# Designing a minibinder against a Rhodobacterales integron protein

The target is an integron protein from Rhodobacterales, or possibly one domain of it.

Target sequence: MKNLLISATVATLCCSALAAQTSVEQSKSIPIMLLPDTDHGTCSIGLQVNQGGAELRSGPGTQFPVIAILEAGHVVSGCNEQDGWDGVIDGQDETCSIGISVATPRPYIGPCDSGWIDQNSLTSIYG

Starting binder sequence: QNFHDKTNKGRLMRRIQREVNQASEEEFQEVKERFQRMYPDSDPEIREFLERAIEEMEARFAAAQ

In silico complex, binder last:
Amino acid sequence: MKNLLISATVATLCCSALAAQTSVEQSKSIPIMLLPDTDHGTCSIGLQVNQGGAELRSGPGTQFPVIAILEAGHVVSGCNEQDGWDGVIDGQDETCSIGISVATPRPYIGPCDSGWIDQNSLTSIYG
Amino acid sequence: QNFHDKTNKGRLMRRIQREVNQASEEEFQEVKERFQRMYPDSDPEIREFLERAIEEMEARFAAAQ
């Protein structure tokens, strides 16, 4: 009946499927935001993982993939918050390209692991 | 409202208040000691906020003292 559909579908499906999947994966993570701070520089809050450990996720919600598990007692740097989640960096100071002030909010693009942790899994220890 | 400030200082104050609100009587001494350790290195505004946070917990748990 419609053999044209089979031939055209194979070629079109291949190109469309690749483009769609690439776009979806690139949109699944929410970057940590560096915020202005006049006194202490970016990401100055020290947060310690509570008993039970914590899931580090690619975005601020349980709908985002877990990208690492952090053990109880591990310390991270708190940068921003969203929807009850902390945007954190696994590391401190200039080795993570944080601690220096920024003039406006901007996404973290630096060498250290970053992600989102449920605020109830963290306790403030300095800041 | 200062608690909703997007800066690090505003985030820290909101976090301290949440920790105060969630503290149980069993946790009270540990939370108080943690705030006291934060105090010397904090800005004057944060130091004042920590003092009020400790006073709030002390009043809440007065029967345990």

Every structure and effect described here comes from computer prediction, not from measurement.

## The binder's helices

Round 1. What is Lys9Glu, in the binder's helix 1, predicted to do to binding?

Prediction: It strengthens binding. The starting design has no reliable placement on the target, whereas the variant settles with Glu9 just grazing target His40. So light a contact does not explain the gain. This variant becomes the reference, the design that the next substitutions build on and are compared with.

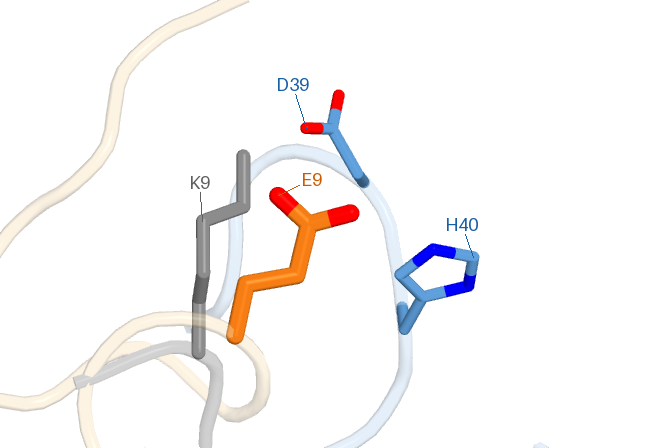
Lys9Glu near target Asp39 and His40, with the old side chain gray, the new one orange and target residues blue. Dashes in these pictures mark polar contacts in a single prediction; the discussion ignores those that don't recur across predictions.

Round 2. Is Met38Thr, in helix 2, expected to keep, gain or lose binding?

Prediction: It is likely to lose a great deal. Binder Met38 rests against target Ser124, Ile125 and Tyr126, and with threonine the binder can no longer be placed reliably. A short, branched, polar side chain probably cannot cover the surface that the long, flexible methionine does. Met38 stays.

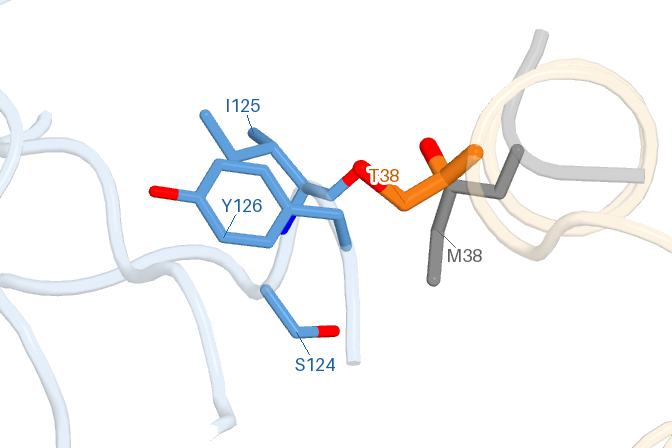
Met38Thr beside target Ser124, Ile125 and Tyr126.

Round 3. Should Asn8Gln, in helix 1, be considered a predicted gain of binding?

Prediction: No, it is about neutral. Both residues hydrogen-bond to target Ser44 and, through their own backbone, to Asp37. Glutamine trades contacts with target Gly41 and Thr42 for His40, Ile45 and the Ser44 backbone, while binder Arg11 loses its bond to target Gly78 and its packing against Cys79. These changes may cancel out. The reference keeps Asn8.

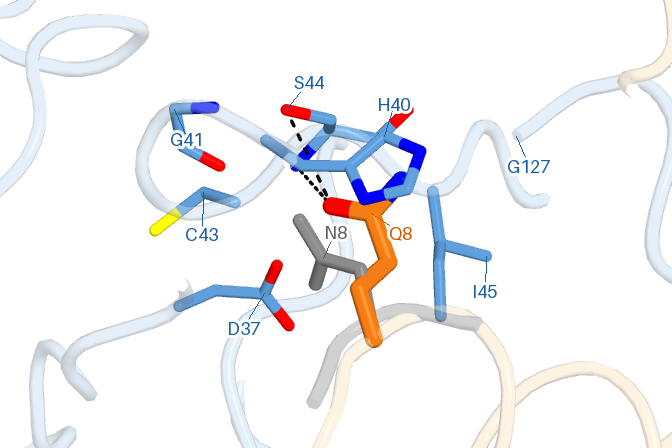
Asn8Gln among target Asp37, His40, Gly41, Ser44 and Ile45.

Round 4. Is Arg34Ile, in helix 2, bad news for predicted binding?

Prediction: Yes, binding suffers badly. Binder Arg34 lies against target Thr123 and hydrogen-bonds to the backbone of Ser124. Isoleucine is shorter and has no side-chain donor, which may be why the variant finds no dependable binding position. It is set aside.

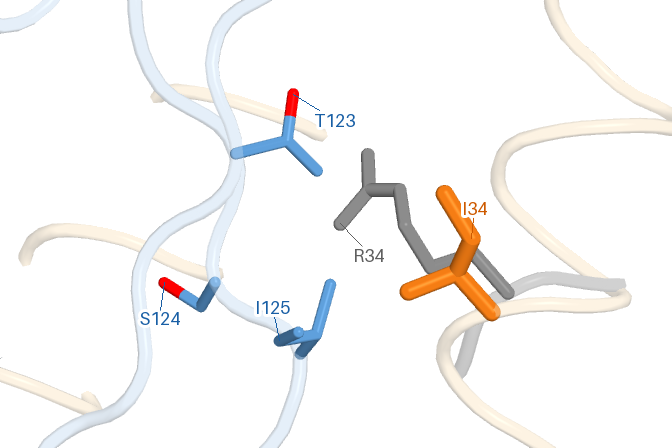
Arg34Ile beside target Thr123, Ser124 and Ile125.

Round 5. What does Arg34His do to modelled binding?

Prediction: It weakens binding sharply, and the binder's placement is again uncertain. Histidine can donate a hydrogen bond, but it probably lacks the reach to lie along target Thr123 and meet the Ser124 backbone as arginine does. Arg34 remains.

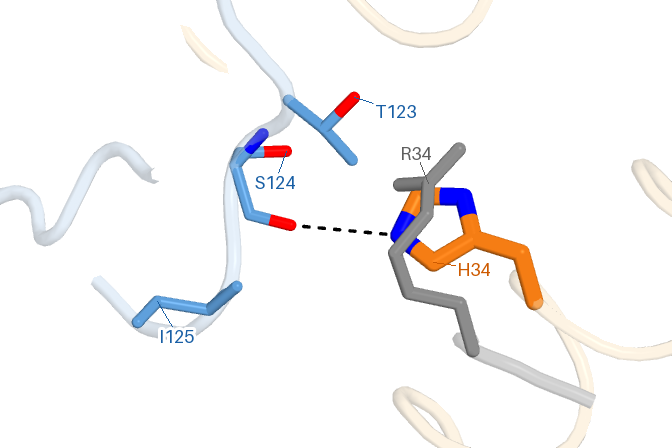
Arg34His beside target Thr123, Ser124 and Ile125.

## The faces toward target Ile45 and Thr123

Round 6. Would you expect Arg11Val, in helix 1, to keep, gain or lose binding?

Prediction: It is likely to gain a great deal. Binder Arg11 hydrogen-bonds to the backbones of target Thr42, Gly78 and Cys79. Valine gives up those bonds but still nestles against target Ile45, Asn80 and Glu81. Binder Asn8 now bonds to target Gly78 and exchanges its backbone bond to Asp37 for a backbone-to-backbone bond with Pro36.

A compact, nonpolar side chain plausibly suits Ile45 and leaves room for this part of the helix to settle. The variant becomes the reference.

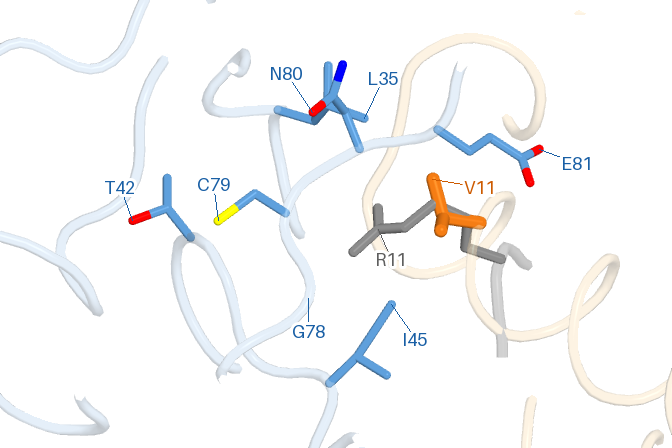
Arg11Val among target Thr42, Ile45, Gly78, Cys79, Asn80 and Glu81.

Round 7. With Val11 in place, does Asn8Gln count as a predicted gain of binding?

Prediction: Yes, it gains binding. Glutamine preserves the bonds to target Pro36 and Gly78 and the packing against Asp37 and Ile45. It drops the bonds to target Ser44 and Cys79 and reaches the Cys43 backbone instead. Binder Asp43 also no longer sits close to the like-charged target Asp39.

This substitution was neutral in round 3, so its value seems to depend on its surroundings, perhaps on the room Val11 leaves. Gln8 joins the reference.

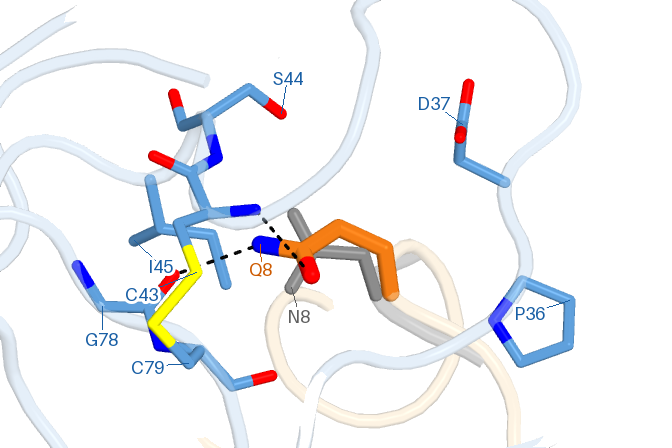
Asn8Gln among target Pro36, Asp37, Cys43, Ser44, Ile45 and Gly78.

Round 8. Does Arg34Phe spell trouble for predicted binding?

Prediction: Yes, serious trouble, with no trustworthy placement for the variant. An aromatic ring might cover target Thr123, but it cannot replace arginine's hydrogen bond to the Ser124 backbone. Bulk alone appears insufficient, and Arg34 stays.

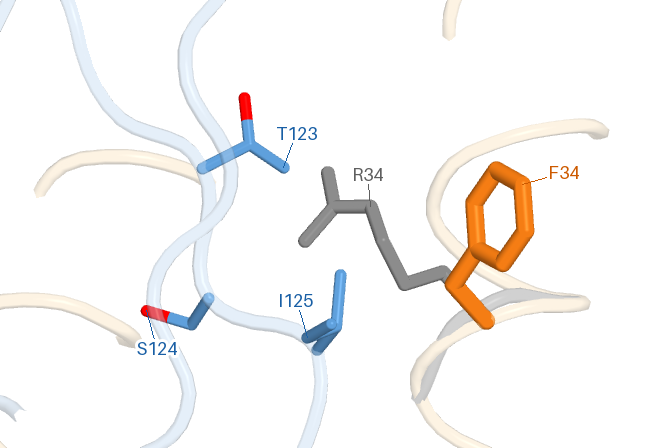
Arg34Phe laid onto the earlier design's pose, beside target Thr123, Ser124 and Ile125.

Round 9. What effect is Glu9Ala expected to have on binding?

Prediction: It weakens binding. In the current reference, binder Glu9 touches target Asp37 and Thr38 and hydrogen-bonds to both the side chain and backbone of Thr38. Alanine makes no lasting contact. Binder Gln8 also trades its bond to target Gly78 for one to Ser44, and binder Asp43 returns toward target Asp39.

The Thr38 bonds seem worth more than the cost of placing a negative charge near Asp37. Glu9 is retained.

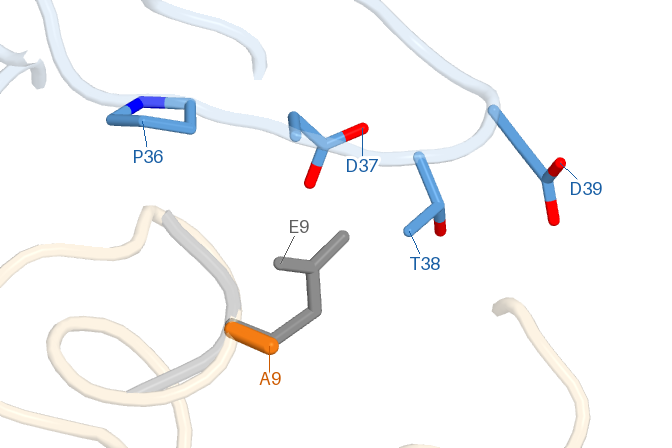
Glu9Ala beside target Pro36, Asp37, Thr38 and Asp39.

## The loop before helix 1 and the helices beyond it

Round 10. Is Thr7Val, in the binder loop before helix 1, likely to keep, gain or lose binding?

Prediction: It is likely to lose heavily. Thr7 only brushes target Leu35 and Pro36. Valine presses against Leu35 and forms a backbone bond to target Asp37, while binder Lys6 gains a salt bridge with target Asp39. However, binder Gln8 loses its bonds to target Pro36, Cys43 and Gly78, bonding to Asp37 instead.

Valine resembles threonine in shape but lacks its hydroxyl, which may help hold the start of the helix in position. The reference keeps Thr7.

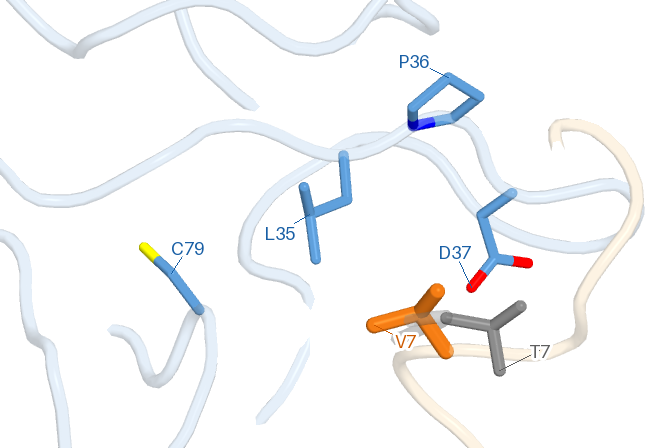
Thr7Val near target Leu35, Pro36 and Asp37.

Round 11. Should Arg34Ile, made on the current reference, be considered a predicted gain of binding?

Prediction: No, it loses a great deal. Arginine's contacts with target Thr123 and Ser124 give way to an unreliable placement, as in round 4. The improvements in helix 1 apparently cannot compensate, so Arg34 stays.

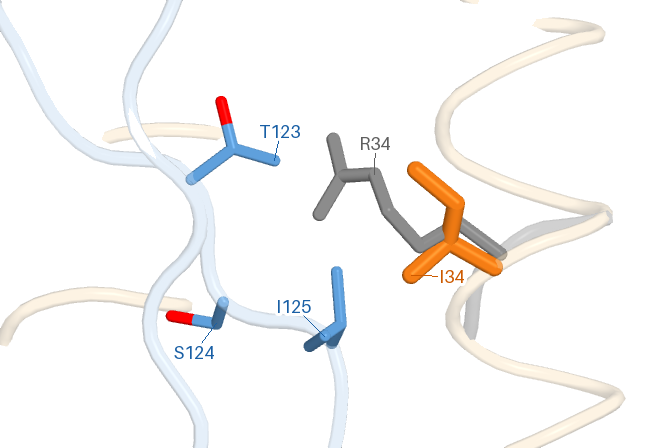
Arg34Ile laid onto the earlier design's pose, beside target Thr123, Ser124 and Ile125.

Round 12. Is Gln8Ile bad news for modelled binding?

Prediction: No, it is neutral news. Isoleucine keeps the backbone bond with target Pro36 and the packing against Asp37 and Ile45. It loses the bonds to target Cys43 and Gly78 but adds contact with Cys79, and binder Asp43 again approaches target Asp39. Filling this space may matter more than side-chain hydrogen bonding. With no clear gain, Gln8 stays.

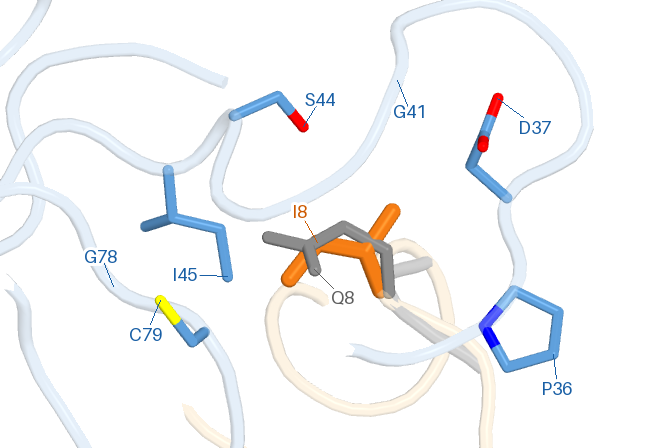
Gln8Ile among target Pro36, Asp37, Ile45, Gly78 and Cys79.

Round 13. What is Lys6Ile, in the loop, predicted to do to binding?

Prediction: Nothing notable; binding holds steady. Binder Lys6 only skims target Leu35, Pro36 and Pro105, whereas isoleucine leans on Pro105. This small nonpolar contact at the edge seems to add little, and Lys6 is kept.

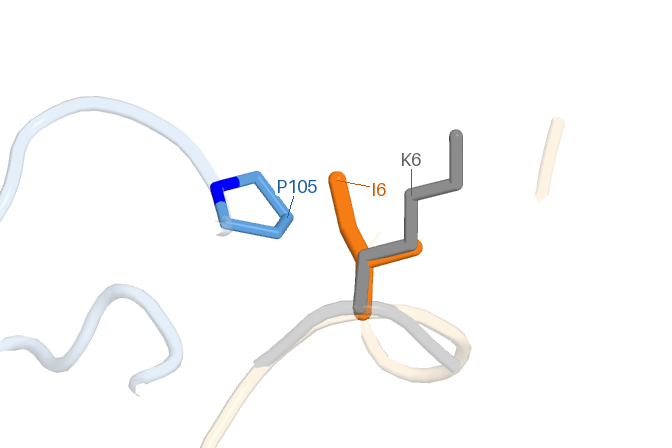
Lys6Ile beside target Pro105.

Round 14. Should we expect Thr7Ser to keep, gain or lose binding?

Prediction: It is likely to keep it. Serine makes the same faint contacts with target Leu35 and Pro36 as threonine. Set beside the valine result, this suggests that the hydroxyl matters and the methyl group is dispensable. The reference is unchanged.

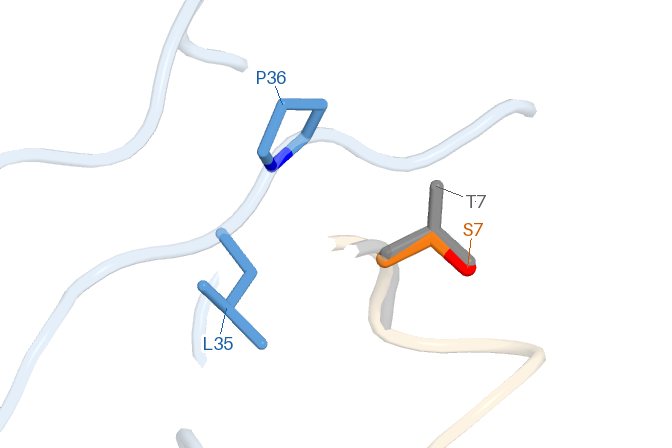
Thr7Ser near target Leu35 and Pro36.

## Around target His40, Asp86 and Ser124

Round 15. Does Asp41Phe, in helix 2, qualify as a predicted gain of binding?

Prediction: No, it loses binding. Binder Asp41 hydrogen-bonds through its backbone to target His40, which phenylalanine scarcely reaches. Binder Arg15 also loses its packing against target Asp86, and its hydrogen bond to Ser124 becomes a simple contact. The ring finds no surface to cover and may shift the binder. Asp41 remains.

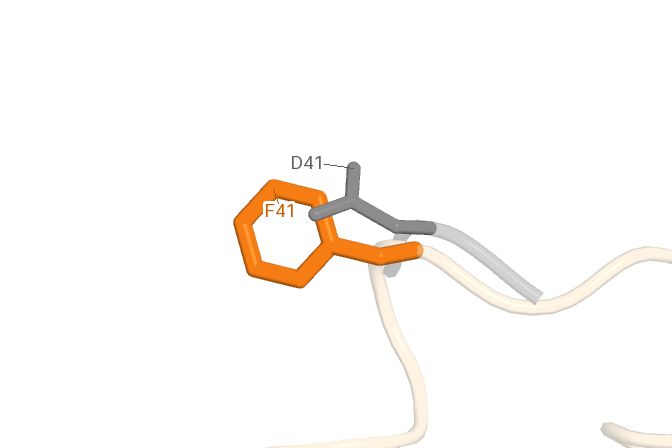
Asp41Phe, with no target residue close enough to be drawn.

Round 16. Is Glu19Val, in helix 1, bad news for predicted binding?

Prediction: Yes, binding suffers greatly. Binder Glu19 hydrogen-bonds to both the side chain and backbone of target Ser124, and with valine the binder has no convincing placement. Valine's side chain cannot make these bonds and is also less suited to a helix, so either could contribute. Glu19 stays.

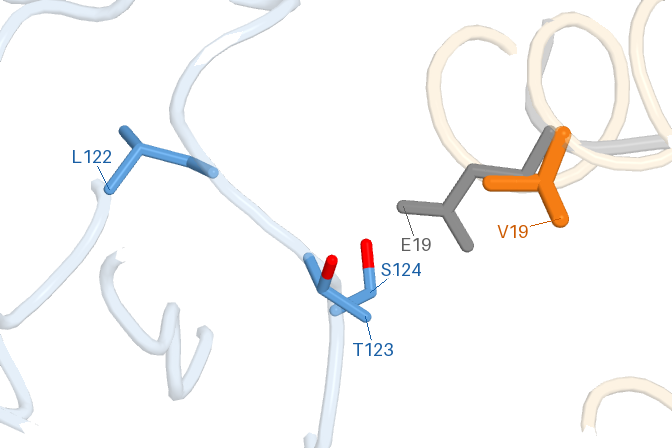
Glu19Val laid onto the earlier design's pose, beside target Leu122, Thr123 and Ser124.

Round 17. What does Arg15His, in helix 1, do to modelled binding?

Prediction: It strengthens binding. Binder Arg15 touches target Leu47, forms a salt bridge with Asp86, and hydrogen-bonds to Ser124 and the Leu122 backbone. Histidine gives up these polar links, instead fitting against Leu47, Asp86 and Leu122 with a hydrogen bond to Asp86. Binder Arg18 exchanges a bond to target Asn120 for a salt bridge with Glu81, and binder Glu19 gains contact with target Thr123.

A compact polar ring may suit this site by covering the leucines while still satisfying the aspartate. His15 is carried forward.

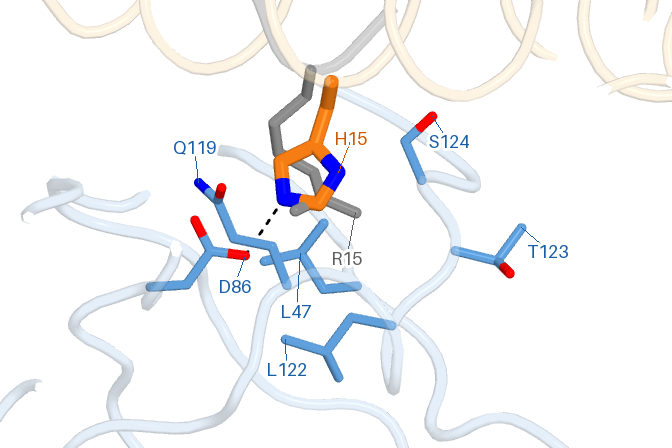
Arg15His among target Leu47, Asp86, Leu122 and Ser124.

## What this target wants from a binder

The best design combines Asn8Gln, Lys9Glu, Arg11Val and Arg15His. Its interface is modelled with confidence, and its predicted binding is far better than that of the starting design.

Final binder sequence: QNFHDKTQEGVLMRHIQREVNQASEEEFQEVKERFQRMYPDSDPEIREFLERAIEEMEARFAAAQ

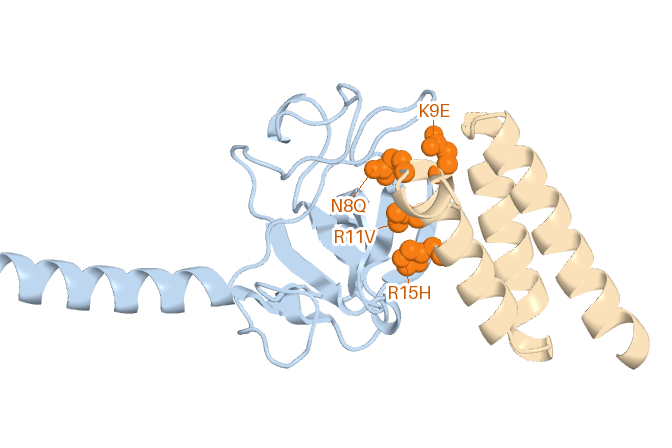
The final complex, with the target pale blue, the binder pale orange and the side chains that differ from the start as orange spheres.

Along helix 1, the predictions favor glutamine or isoleucine at binder position 8, with its backbone bonded to target Pro36, and glutamate at 9 to engage target Thr38. They prefer compact residues to arginine at 11 and 15: valine against target Ile45, and histidine among target Leu47, Asp86 and Leu122. Binder Leu12, Arg14, Arg18 and Gln22 also contact the target, though no round tests them.

Around target Thr123 to Tyr126, the predictions favor long side chains: binder Glu19 and Arg34 to hydrogen-bond with Ser124, and Met38 to cover the surface alongside. Every replacement tried at these positions brings a large predicted loss. At the edges, they favor a small hydroxyl-bearing residue at binder position 7 and aspartate over phenylalanine at 41, while position 6 accepts lysine or isoleucine.

The predictions argue against shortening the side chains that reach target Thr38 and Ser124, and against adding a nonpolar contact that displaces the bonds of binder residue 8.